Target: dockerin domain-containing protein from *Acetivibrio mesophilus*, possibly only one domain of it: MPTPTHKPTSMPTTTHKPTPITTAICVPTPTPTSSVEILYGDLNNDNNVNSTDVTYMKRFLLGRLNTLPNPEVADVNQDGKINSTDLTILRRYILRRISSLPI
Starting binder, a nanobody numbered sequentially along the chain: QVQLVESGGGLVQAGGSLKVSCAASGRTIKYYNLAWFRQAPGKEREFVSGIDTDGNPHYADSVKGRFTISRDNTKNTVSLQMDSLKPEDTAVYYCAAVVRAGGFSRLPSEWAYWGQGTQVTVSS

In silico complex, binder last:
């Protein structure tokens, strides 16, 4: 007595990409579909970059954290070190003195 | 979340040499202090050697001059070359990693990530 469930068979899929300057014979390079997005500055992994992350960085630099679970997002100037320079940059970003991370 | 996997353990005669390696995945190791600890049956896990993010090595007194630690951030590995092995070096060797401000620590409780270990046995 199970009733089959019908799904719509298809949906139109419209993909818009900016048109290249040249209409070459076909240069559609597929965009990687599973990229890991790195949100620089998101030290507490809440998908936001705000004053809570500044507090998290301060605790790290004072030696009050066991480890950083994702140290890459803390290195906001990408110099391979996590130090007070990164804290300064993060503060400037939160205060809108810097428009994007990483620098 | 860095994952660590040790390899290269085995059986070797006293006076011989062996190299153990630790492969990291999930994160680049360049931000991590890295270390080797070892544990013999019935004993507490003890520090063997470590290397900080600047490449400065550290050695327990019992292995100085015999063991050489190295890190390769490009290959995401840390290795321990063990020369002049003695039966008392017999243990499971563990790779460990941590991201921490401040100085280098030899205490196992200060390390956040651990491998499963690789057995090194030195026969007399």
């Amino acid at each position: 007595m199970p009733t089959p469930t019908h799904k719509p068979t298809s949906m139109p899929t419209t993909t818009h990409k900016p048109t290249p300057i040249t209409t070459a014979i076909c240069v559609p390079t597929p965009t990687p579909t599973s990229s890991v997005e790195i949100l620089y500055g998101d030290l507490n992994n809440d998908n936001n970059v705000n004053s809570t992350d500044v507090t998290y960085m301060k605790r790290f630099l004072l030696g009050r954290l066991n480890t950083l679970p994702n140290p890459e997002v803390a290195d906001v100037n990408q110099d391979g070190k996590i130090n007070s320079t990164d804290l300064t940059i993060l503060r400037r970003y939160i205060l809108r003195r810097i428009s994007s991370l990483p620098i | 979340q860095v994952q660590l996997v040790e390899s290269g353990g085995g059986l070797v005669q006293a006076g011989g040499s062996l190299k153990v390696s630790c492969a990291a995945s999930g994160r680049t190791i360049k931000y991590y202090n890295l270390a080797w600890f070892r544990q013999a049956p019935g004993k507490e896990r003890e520090f063997v050697s470590g290397i900080d993010t600047d490449g400065n090595p550290h050695y327990a007194d019992s292995v100085k001059g015999r063991f050489t630690i190295s890190r390769d951030n490009t290959k995401n590995t840390v290795s321990l070359q063990m020369d002049s092995l003695k039966p008392e070096d017999t243990a499971v060797y563990y790779c460990a990693a941590v991201v921490r401000a401040g100085g280098f620590s030899r205490l196992p409780s200060e390390w956040a990530y651990w491998g499963q270990g690789t057995q090194v046995t030195v026969s007399s």

Everything below is computed rather than measured: the structures and the verdict on each mutant both come from prediction, with no binding assay behind them.

### Val98 to Thr with Ala101 to Tyr

This double mutant changes Val98 to Thr and Ala101 to Tyr, both in CDR3, and is predicted to boost binding relative to the starting nanobody. Val98 only grazes the target's Asn66 and Thr67, whereas Thr98 places a side-chain hydrogen bond on the backbone of Asn66. Ala101 already rests against the target's Phe60 and Leu61; Tyr101 keeps both and reaches Asn83 as well. A larger aromatic surface and a new polar contact plausibly both help, but the mutations come together and their shares are unknown. Both carry forward into the new reference.

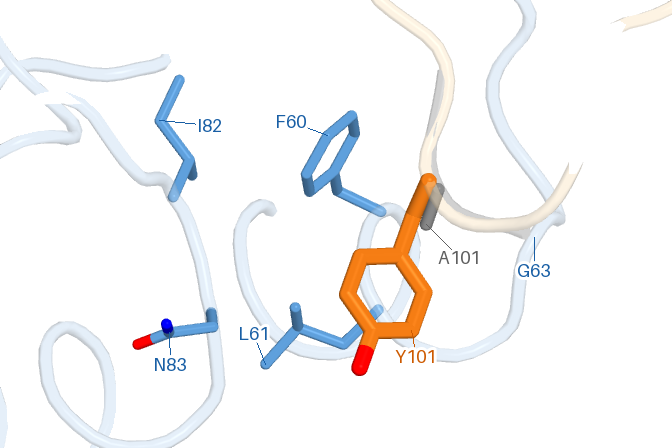
Ala101 to Tyr in close-up, with the old side chain in gray, the new one in orange and target residues including Phe60, Leu61 and Asn83 in blue. Throughout, dashed lines are the polar contacts of just the one model drawn; only those that persist from model to model count as bonds in the text.

### Glu110 to Ala

The mutation of Glu110 to Ala, late in CDR3, is predicted to be tolerated, leaving binding about where it was. Glu110 lies at the edge of the target's Asn66 without a firm contact, and Ala110 does the same, so there is little to lose at this position. Elsewhere, the salt bridge from the binder's Asp54 to the target's Lys81 disappears from the model, yet the overall prediction hardly moves. The reference stays as it was, with Glu110.

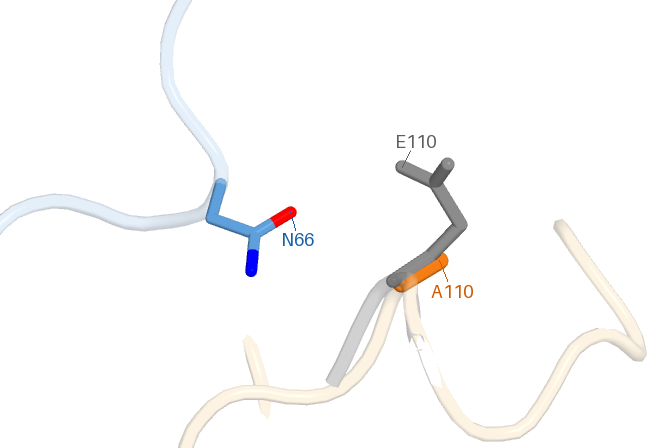
Glu110 to Ala beside the target's Asn66.

### Arg27 to Leu with Tyr31 to Asn

Here two CDR1 residues change, Arg27 to Leu and Tyr31 to Asn, and the mutant is expected to be a much weaker binder. In the reference, the Arg27 side chain hydrogen-bonds to the backbone of the target's Pro69 and to Asn70, which it also lies against. Tyr31 covers Pro71, Glu72, Asp75, Gly80 and Ile82, and hydrogen-bonds to Asp75. The mutant's complex is not predicted with confidence, so its own contacts cannot be read. Leu cannot hydrogen-bond through its side chain and Asn has no aromatic ring, which may be why the pair fails. The reference is unchanged.

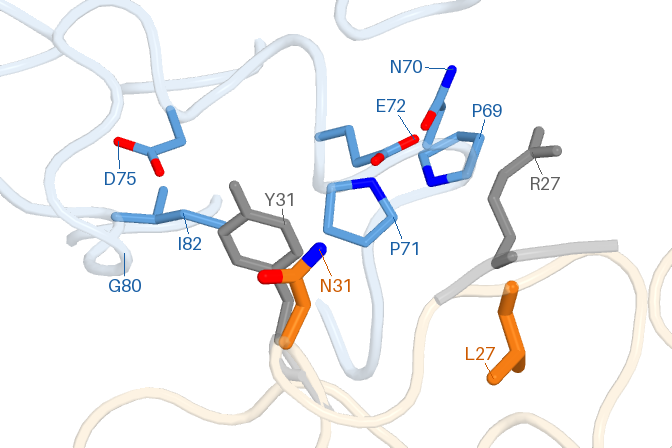
Arg27 to Leu and Tyr31 to Asn, laid onto the earlier design's pose, near the target's Pro69, Asn70, Pro71 and Asp75.

### Tyr101 to Phe with Tyr113 to Ile

Changing Tyr101 to Phe and Tyr113 to Ile, both in CDR3, is predicted to diminish binding. Phe101 holds the same three neighbors on the target as Tyr101: Phe60, Leu61 and Asn83. At the other site, Tyr113 rests on Thr67, while Ile113 hardly meets it. The backbone of Val99 also trades its hydrogen bond to Thr67 for one with the backbone of Asn66. The weaker contact at 113 is a likely contributor, though the loss of the Tyr101 hydroxyl could matter too. Neither mutation is kept.

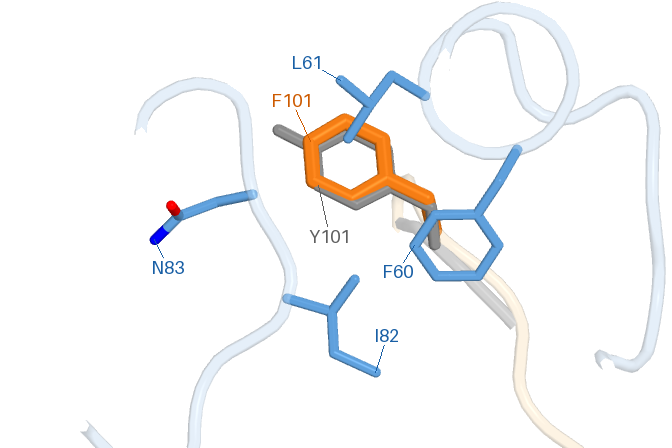
Tyr101 to Phe, shown with the target's Phe60, Leu61, Ile82 and Asn83.

### Arg100 to Ile with Tyr101 to Met

With Arg100 changed to Ile and Tyr101 to Met, adjacent positions in CDR3, the mutant is predicted to be severely damaging to binding. In the reference, Arg100 only skims the target's Phe60, Gly63, Leu65 and Asn66, while Tyr101 lies firmly against Phe60, Leu61 and Asn83. The model gives no trustworthy placement for the mutant, so there are no new contacts to compare. The combination removes a positive charge and an aromatic ring at once, and either loss could contribute. The reference keeps Arg100 and Tyr101.

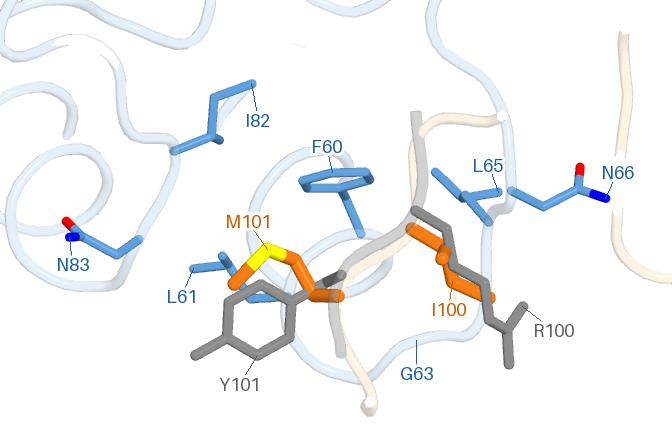
Arg100 to Ile and Tyr101 to Met, with target residues including Phe60, Leu61, Asn66 and Asn83.

### Arg100 to Tyr with Tyr101 to Asn

This mutant carries Arg100 to Tyr and Tyr101 to Asn, and a large drop in binding is predicted. The arrangement being replaced is the same: Arg100 at the margin of Phe60, Gly63, Leu65 and Asn66, and Tyr101 set against Phe60, Leu61 and Asn83. Once more the predicted complex is too uncertain to show what the new side chains do. An aromatic ring is still present, but one position earlier, with small polar Asn at 101; that may suit the greasy Phe60 and Leu61 poorly. The reference does not change.

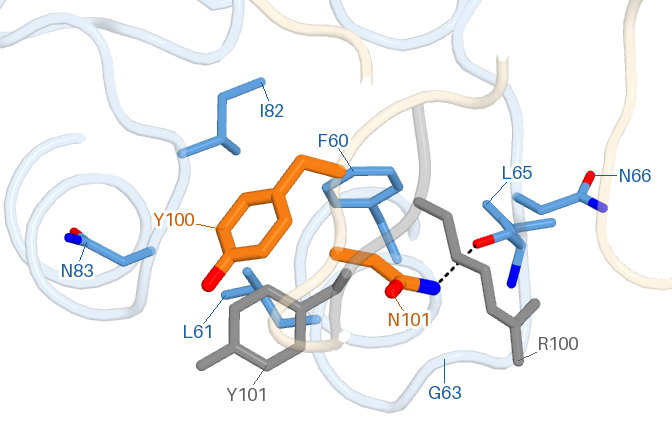
Arg100 to Tyr and Tyr101 to Asn, with the target's Phe60, Leu61, Gly63 and Asn66 among the residues drawn.

### Tyr32 to Met with Tyr101 to Met

Two tyrosines become methionines here, Tyr32 in CDR1 and Tyr101 in CDR3, and the result is expected to be a far weaker binder. Tyr32 sits against the target's Pro71, and Tyr101 against Phe60, Leu61 and Asn83. No reliable pose emerges for the mutant. Met is hydrophobic but not aromatic, so greasiness alone may not replace these rings, although the double change cannot say which position matters more. Both tyrosines remain in the reference.

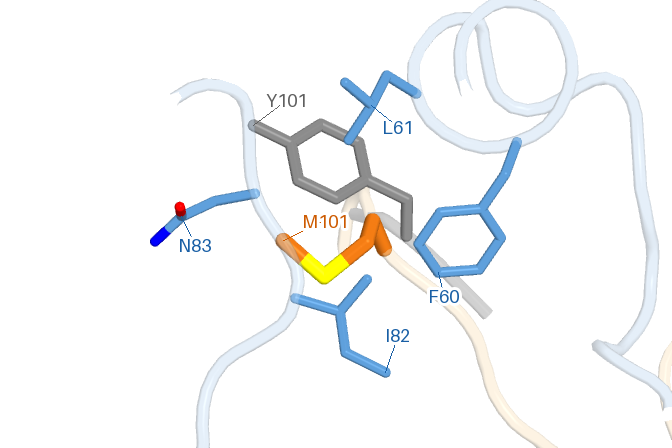
Tyr101 to Met, laid onto the earlier design's pose, beside the target's Phe60, Leu61, Ile82 and Asn83.

### Glu110 to Val

Position 110 returns alone, this time as Glu110 to Val, and the mutation is predicted to be advantageous. Val110 itself still only grazes the target's Asn66, as Glu110 did. The visible changes are in its CDR3 neighbors: Val99 forms a backbone-to-backbone hydrogen bond with Asn66, and both Val99 and Arg100 now lie against that residue. In exchange, the Val99 backbone gives up its hydrogen bond to Thr67, and contacts from Val99 to Pro71 and from Ala112 to Thr67 are lost. Removing the negative charge cannot be the whole explanation, because Ala110 removes it too and is merely tolerated. Val110 joins the reference.

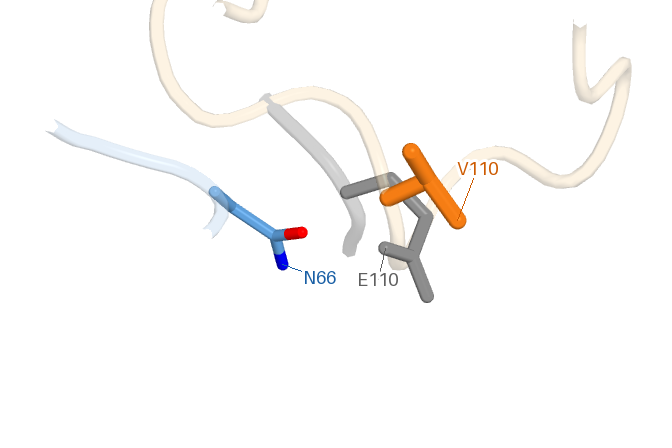
Glu110 to Val beside the target's Asn66.

### Arg100 to Lys with Ala112 to Pro

The next mutant combines Arg100 to Lys with Ala112 to Pro, both in CDR3, and is expected to be a stronger binder than the reference. Lys100 keeps the side-chain hydrogen bond to the backbone of the target's Gly63 but gives up Arg100's contact with Asn66. Pro112 holds Ala112's place against Asn66 and adds Thr67. The wider contact at 112 offers a plausible reason for the gain, but this pair alone does not separate the two effects. Lys100 and Pro112 both enter the reference.

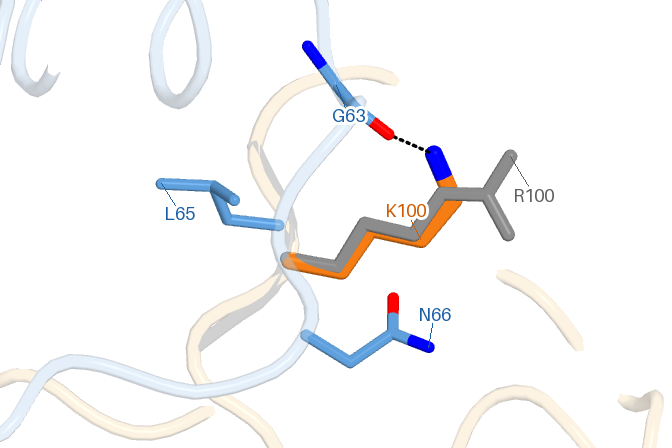
Arg100 to Lys, shown with the target's Gly63, Leu65 and Asn66.

### Pro112 to Gly

On its own, Pro112 to Gly is predicted to diminish binding. Pro112 rests on the target's Asn66 and Thr67, whereas Gly112, with no side chain beyond a hydrogen, hardly touches either. Two new hydrogen bonds appear nearby, one from the backbone of Ser109 to Asn66 and one from the Tyr113 side chain to the backbone of Leu68, but they do not make up the difference in the prediction. Lost surface, perhaps with added loop flexibility, is the likely reason. Pro112 stays.

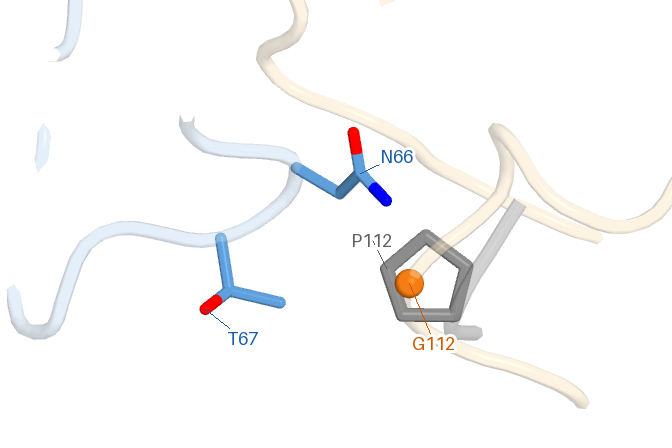
Pro112 to Gly, with the target's Asn66 and Thr67.

### Tyr101 to Asp

Tyr101 to Asp, tested without any partner, is expected to be a weaker binder. The tyrosine spans Phe60, Leu61 and Asn83 on the target; Asp101 retains only Phe60. A small, negatively charged side chain is a poor substitute for an aromatic one against hydrophobic neighbors, which fits the predicted loss. Because nothing else changes, this result can be assigned to position 101. The reference retains Tyr101.

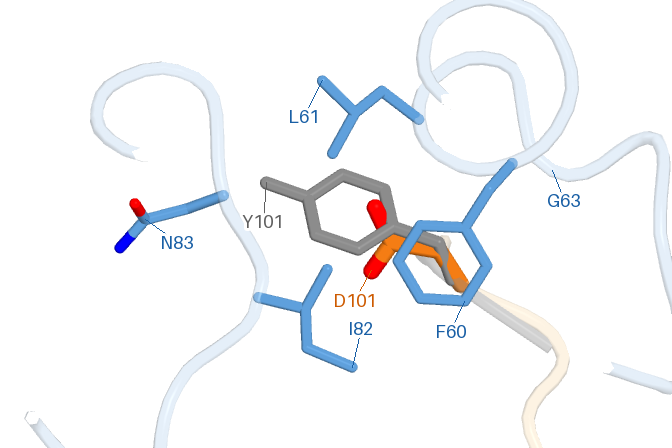
Tyr101 to Asp, with target residues including Phe60, Leu61 and Asn83.

### Arg27 to Pro with Tyr32 to Thr

In CDR1, Arg27 becomes Pro and Tyr32 becomes Thr, and the pair is predicted to be strongly damaging. Arg27 hydrogen-bonds through its side chain to the backbone of the target's Pro69 and lies on Asn70, while Tyr32 covers Pro71. Neither replacement holds a lasting contact with the target. A new hydrogen bond from the Val110 backbone to Asn66 does not offset this. Pro lacks Arg's charged, hydrogen-bonding side chain, and Thr lacks the aromatic ring, so both may contribute. Both original residues are kept.

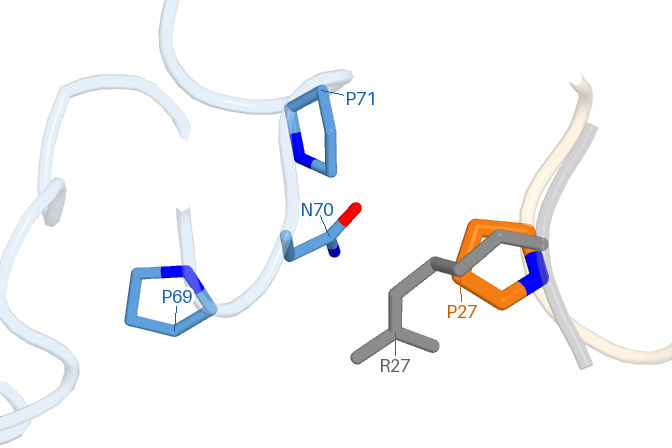
Arg27 to Pro near the target's Pro69, Asn70 and Pro71.

### Tyr101 to Arg with Pro112 to Ala

Tyr101 to Arg and Pro112 to Ala together are predicted to cause a large loss of binding. Arg101 is far from idle: its side chain hydrogen-bonds to the backbones of the target's Phe60 and Leu65 and to Asn66, and it rests on Phe60 and Gly63. It nevertheless abandons Leu61 and Asn83. Ala112 only skims Asn66 and Thr67, and both the Thr98 side-chain bond to the Asn66 backbone and Val99's contacts with Asn66 vanish. The new polar contacts may simply cost more than they return. The reference is unaltered.

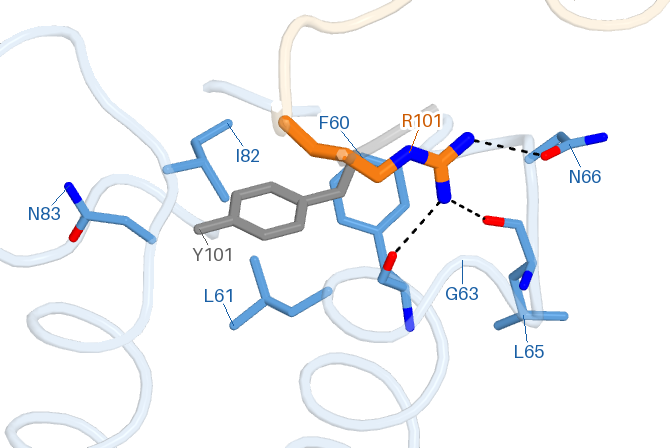
Tyr101 to Arg, with the target's Phe60, Leu61, Leu65, Asn66 and Asn83 among the residues drawn.

### Arg27 to Glu with Val99 to Ser

This mutant pairs Arg27 to Glu in CDR1 with Val99 to Ser in CDR3, and is expected to bind far more weakly. Arg27 holds the Pro69 backbone and Asn70. Val99 is more central, lying against the target's Phe60, Asn66, Thr67, Leu68 and Pro71 while its backbone bonds to that of Asn66. The mutant's pose is too uncertain to interpret. Glu reverses the charge at 27, and Ser puts a small polar group where a hydrophobic one meets several greasy neighbors; either could be harmful. Neither is carried forward.

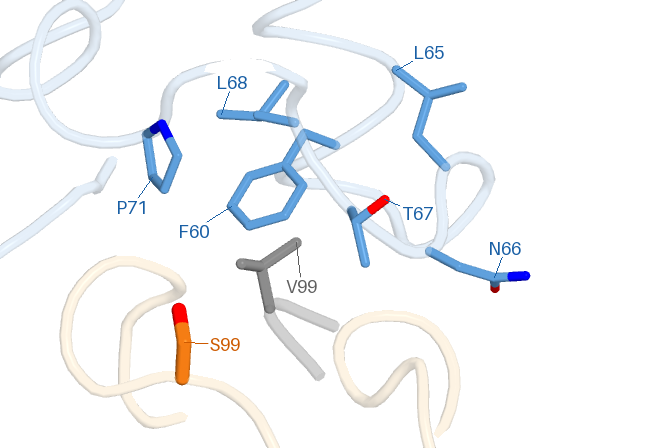
Val99 to Ser, with the target's Phe60, Asn66, Thr67, Leu68 and Pro71 among the residues drawn.

### Lys100 to Arg with Tyr101 to Ala

Lys100 to Arg and Tyr101 to Ala bring back two residues seen earlier, now alongside Val110 and Pro112, and binding is predicted to diminish. Arg100 lies on the target's Asn66 but lacks Lys100's hydrogen bond to the Gly63 backbone. Ala101 still meets Phe60 and Leu61 but no longer reaches Asn83, and Val99 loses its contact with Asn66. The smaller side chain at 101 is a reasonable suspect, though the swap at 100 may share the cost. Lys100 and Tyr101 remain.

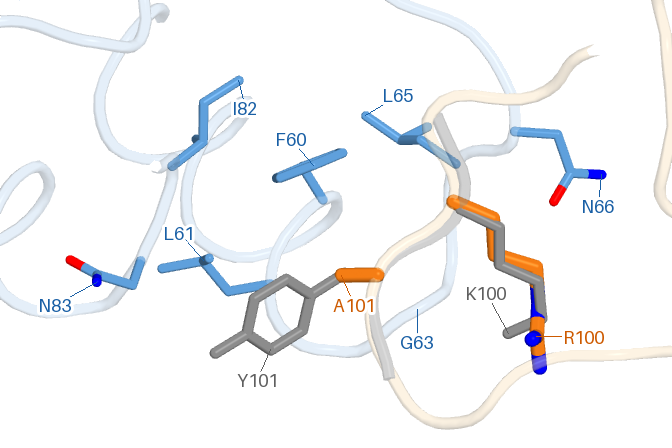
Lys100 to Arg and Tyr101 to Ala, with target residues including Phe60, Leu61, Gly63, Asn66 and Asn83.

### Tyr101 to Trp with Tyr113 to Gln

Tyr101 to Trp, accompanied by Tyr113 to Gln, is predicted to be highly damaging. Trp101 keeps the target's Phe60 and Leu61 and gains a side-chain hydrogen bond to the backbone of Ile82, but loses Asn83. Gln113 makes only marginal contact with Thr67, which Tyr113 covers properly. Loss of the ring at 113 may contribute, yet the contacts do not fully explain so large a drop. The reference keeps both tyrosines.

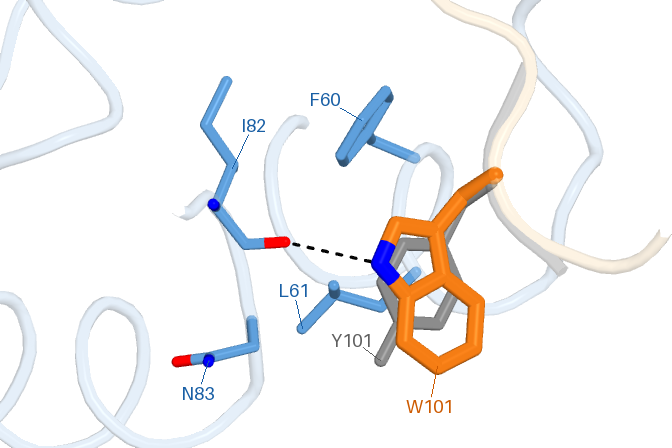
Tyr101 to Trp, shown with the target's Phe60, Leu61, Ile82 and Asn83.

### Arg27 to Val with Asp54 to Pro

Arg27 to Val in CDR1 and Asp54 to Pro in CDR2 form a mutant that is expected to be a much poorer binder. Both starting residues use charge or polarity: Arg27 hydrogen-bonds to the Pro69 backbone and rests on Asn70, and Asp54 forms a salt bridge with the target's Lys81. Val27 and Pro54 keep no stable hold on the target. Neither can replace the lost polar interactions, which probably explains at least part of the drop. The reference stands.

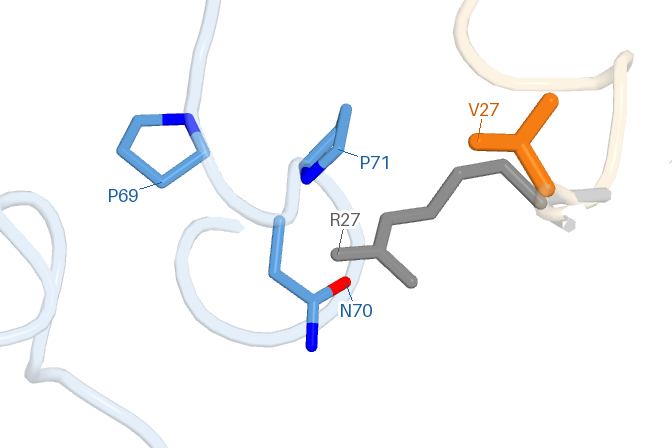
Arg27 to Val near the target's Pro69, Asn70 and Pro71.

### Arg27 to Lys with Lys100 to His

With Arg27 changed to Lys and Lys100 to His, the mutant is predicted to be a weaker binder. Lys27 preserves the side-chain hydrogen bond to the Pro69 backbone but not the contact with Asn70. His100 lies against the target's Gly63 and hydrogen-bonds to Asn66, in place of Lys100's bond to the Gly63 backbone. Keeping a positive charge at 27 is evidently not enough to rescue this pair, and the separate costs are unresolved. Arg27 and Lys100 stay.

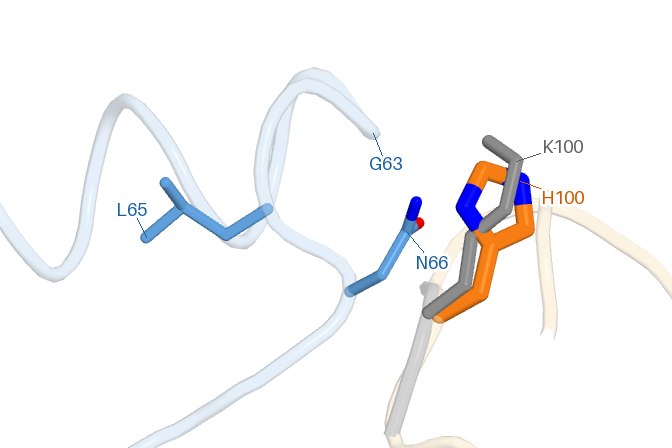
Lys100 to His, shown with the target's Gly63, Leu65 and Asn66.

### Tyr101 to Ile with Tyr113 to Trp

Tyr101 to Ile and Tyr113 to Trp are together predicted to diminish binding. Ile101 still rests on the target's Phe60 and Leu61 but misses Asn83. Trp113 maintains the contact with Thr67, and Lys100 gains one with Asn66. Since the contact at 113 survives, the shorter, non-aromatic side chain at 101 is the more visible loss, though the pair does not prove it. The reference remains in place.

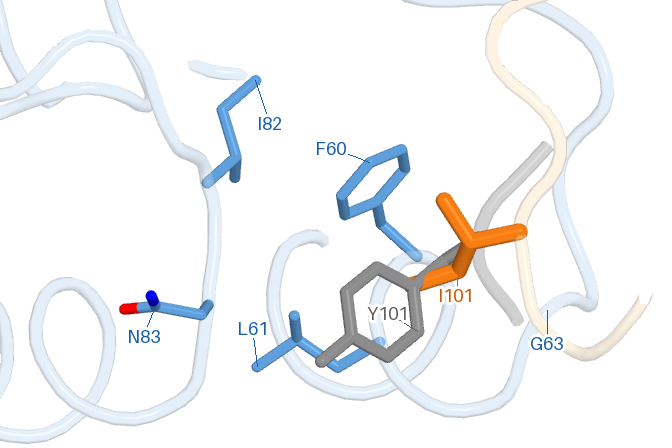
Tyr101 to Ile, with target residues including Phe60, Leu61 and Asn83.

### The best design and what this target wants

The reference at the end is the best design overall: the starting nanobody with Val98 to Thr, Arg100 to Lys, Ala101 to Tyr, Glu110 to Val and Ala112 to Pro. It is expected to be a much stronger binder than the start, and its interface is predicted with confidence.

Final design: QVQLVESGGGLVQAGGSLKVSCAASGRTIKYYNLAWFRQAPGKEREFVSGIDTDGNPHYADSVKGRFTISRDNTKNTVSLQMDSLKPEDTAVYYCAATVKYGGFSRLPSVWPYWGQGTQVTVSS

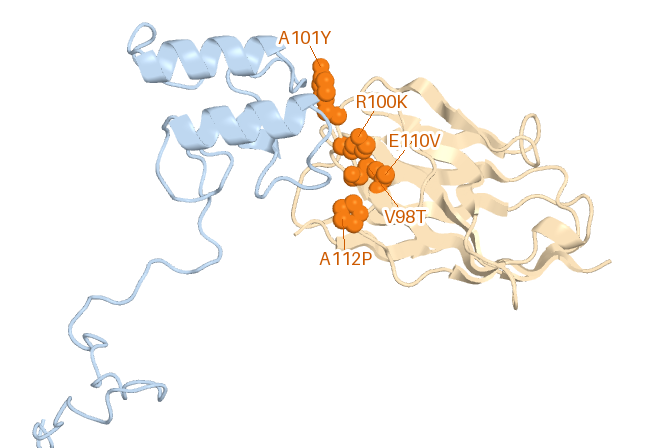
The whole final complex, with the target in pale blue, the binder in pale orange and the side chains that differ from the start as orange spheres.

The predictions favor a CDR3 that meets the target's Phe60 to Leu68 stretch with a mix of hydrophobic and polar contacts. Position 101 favors Tyr, which touches Phe60, Leu61 and Asn83. Asp is worse there on its own, and every other replacement tried in its place fares worse in company. Aromaticity alone does not settle the matter, as the mutants with Phe and Trp also lose ground. Pro suits position 112, beside Asn66 and Thr67, better than Gly does. At 110, Val is favored over Glu, while Ala is roughly neutral.

Other preferences are less certain because their mutations came in pairs. Thr98 and Lys100 belong to winning combinations and make polar contacts with the backbones of Asn66 and Gly63. Val99 fills a largely hydrophobic site, and the one mutant with Ser there does badly. Tyr113 looks worth keeping against Thr67, but was only ever changed together with Tyr101.

In CDR1, the predictions favor Arg27 for the Pro69 backbone and Asn70, with aromatic Tyr31 and Tyr32 around Pro71. Every mutant altering these residues is weaker, though none changes one alone. Asp54 suits the positive charge of Lys81, but its salt bridge also vanishes in the tolerated Ala110 mutant, so its importance remains open.

The choices to avoid are a small or charged side chain at 101, Gly at 112, and exchanges of the CDR1 tyrosines for non-aromatic residues. New hydrogen bonds are not a reliable sign of improvement either: several weaker mutants gain them while losing contacts elsewhere.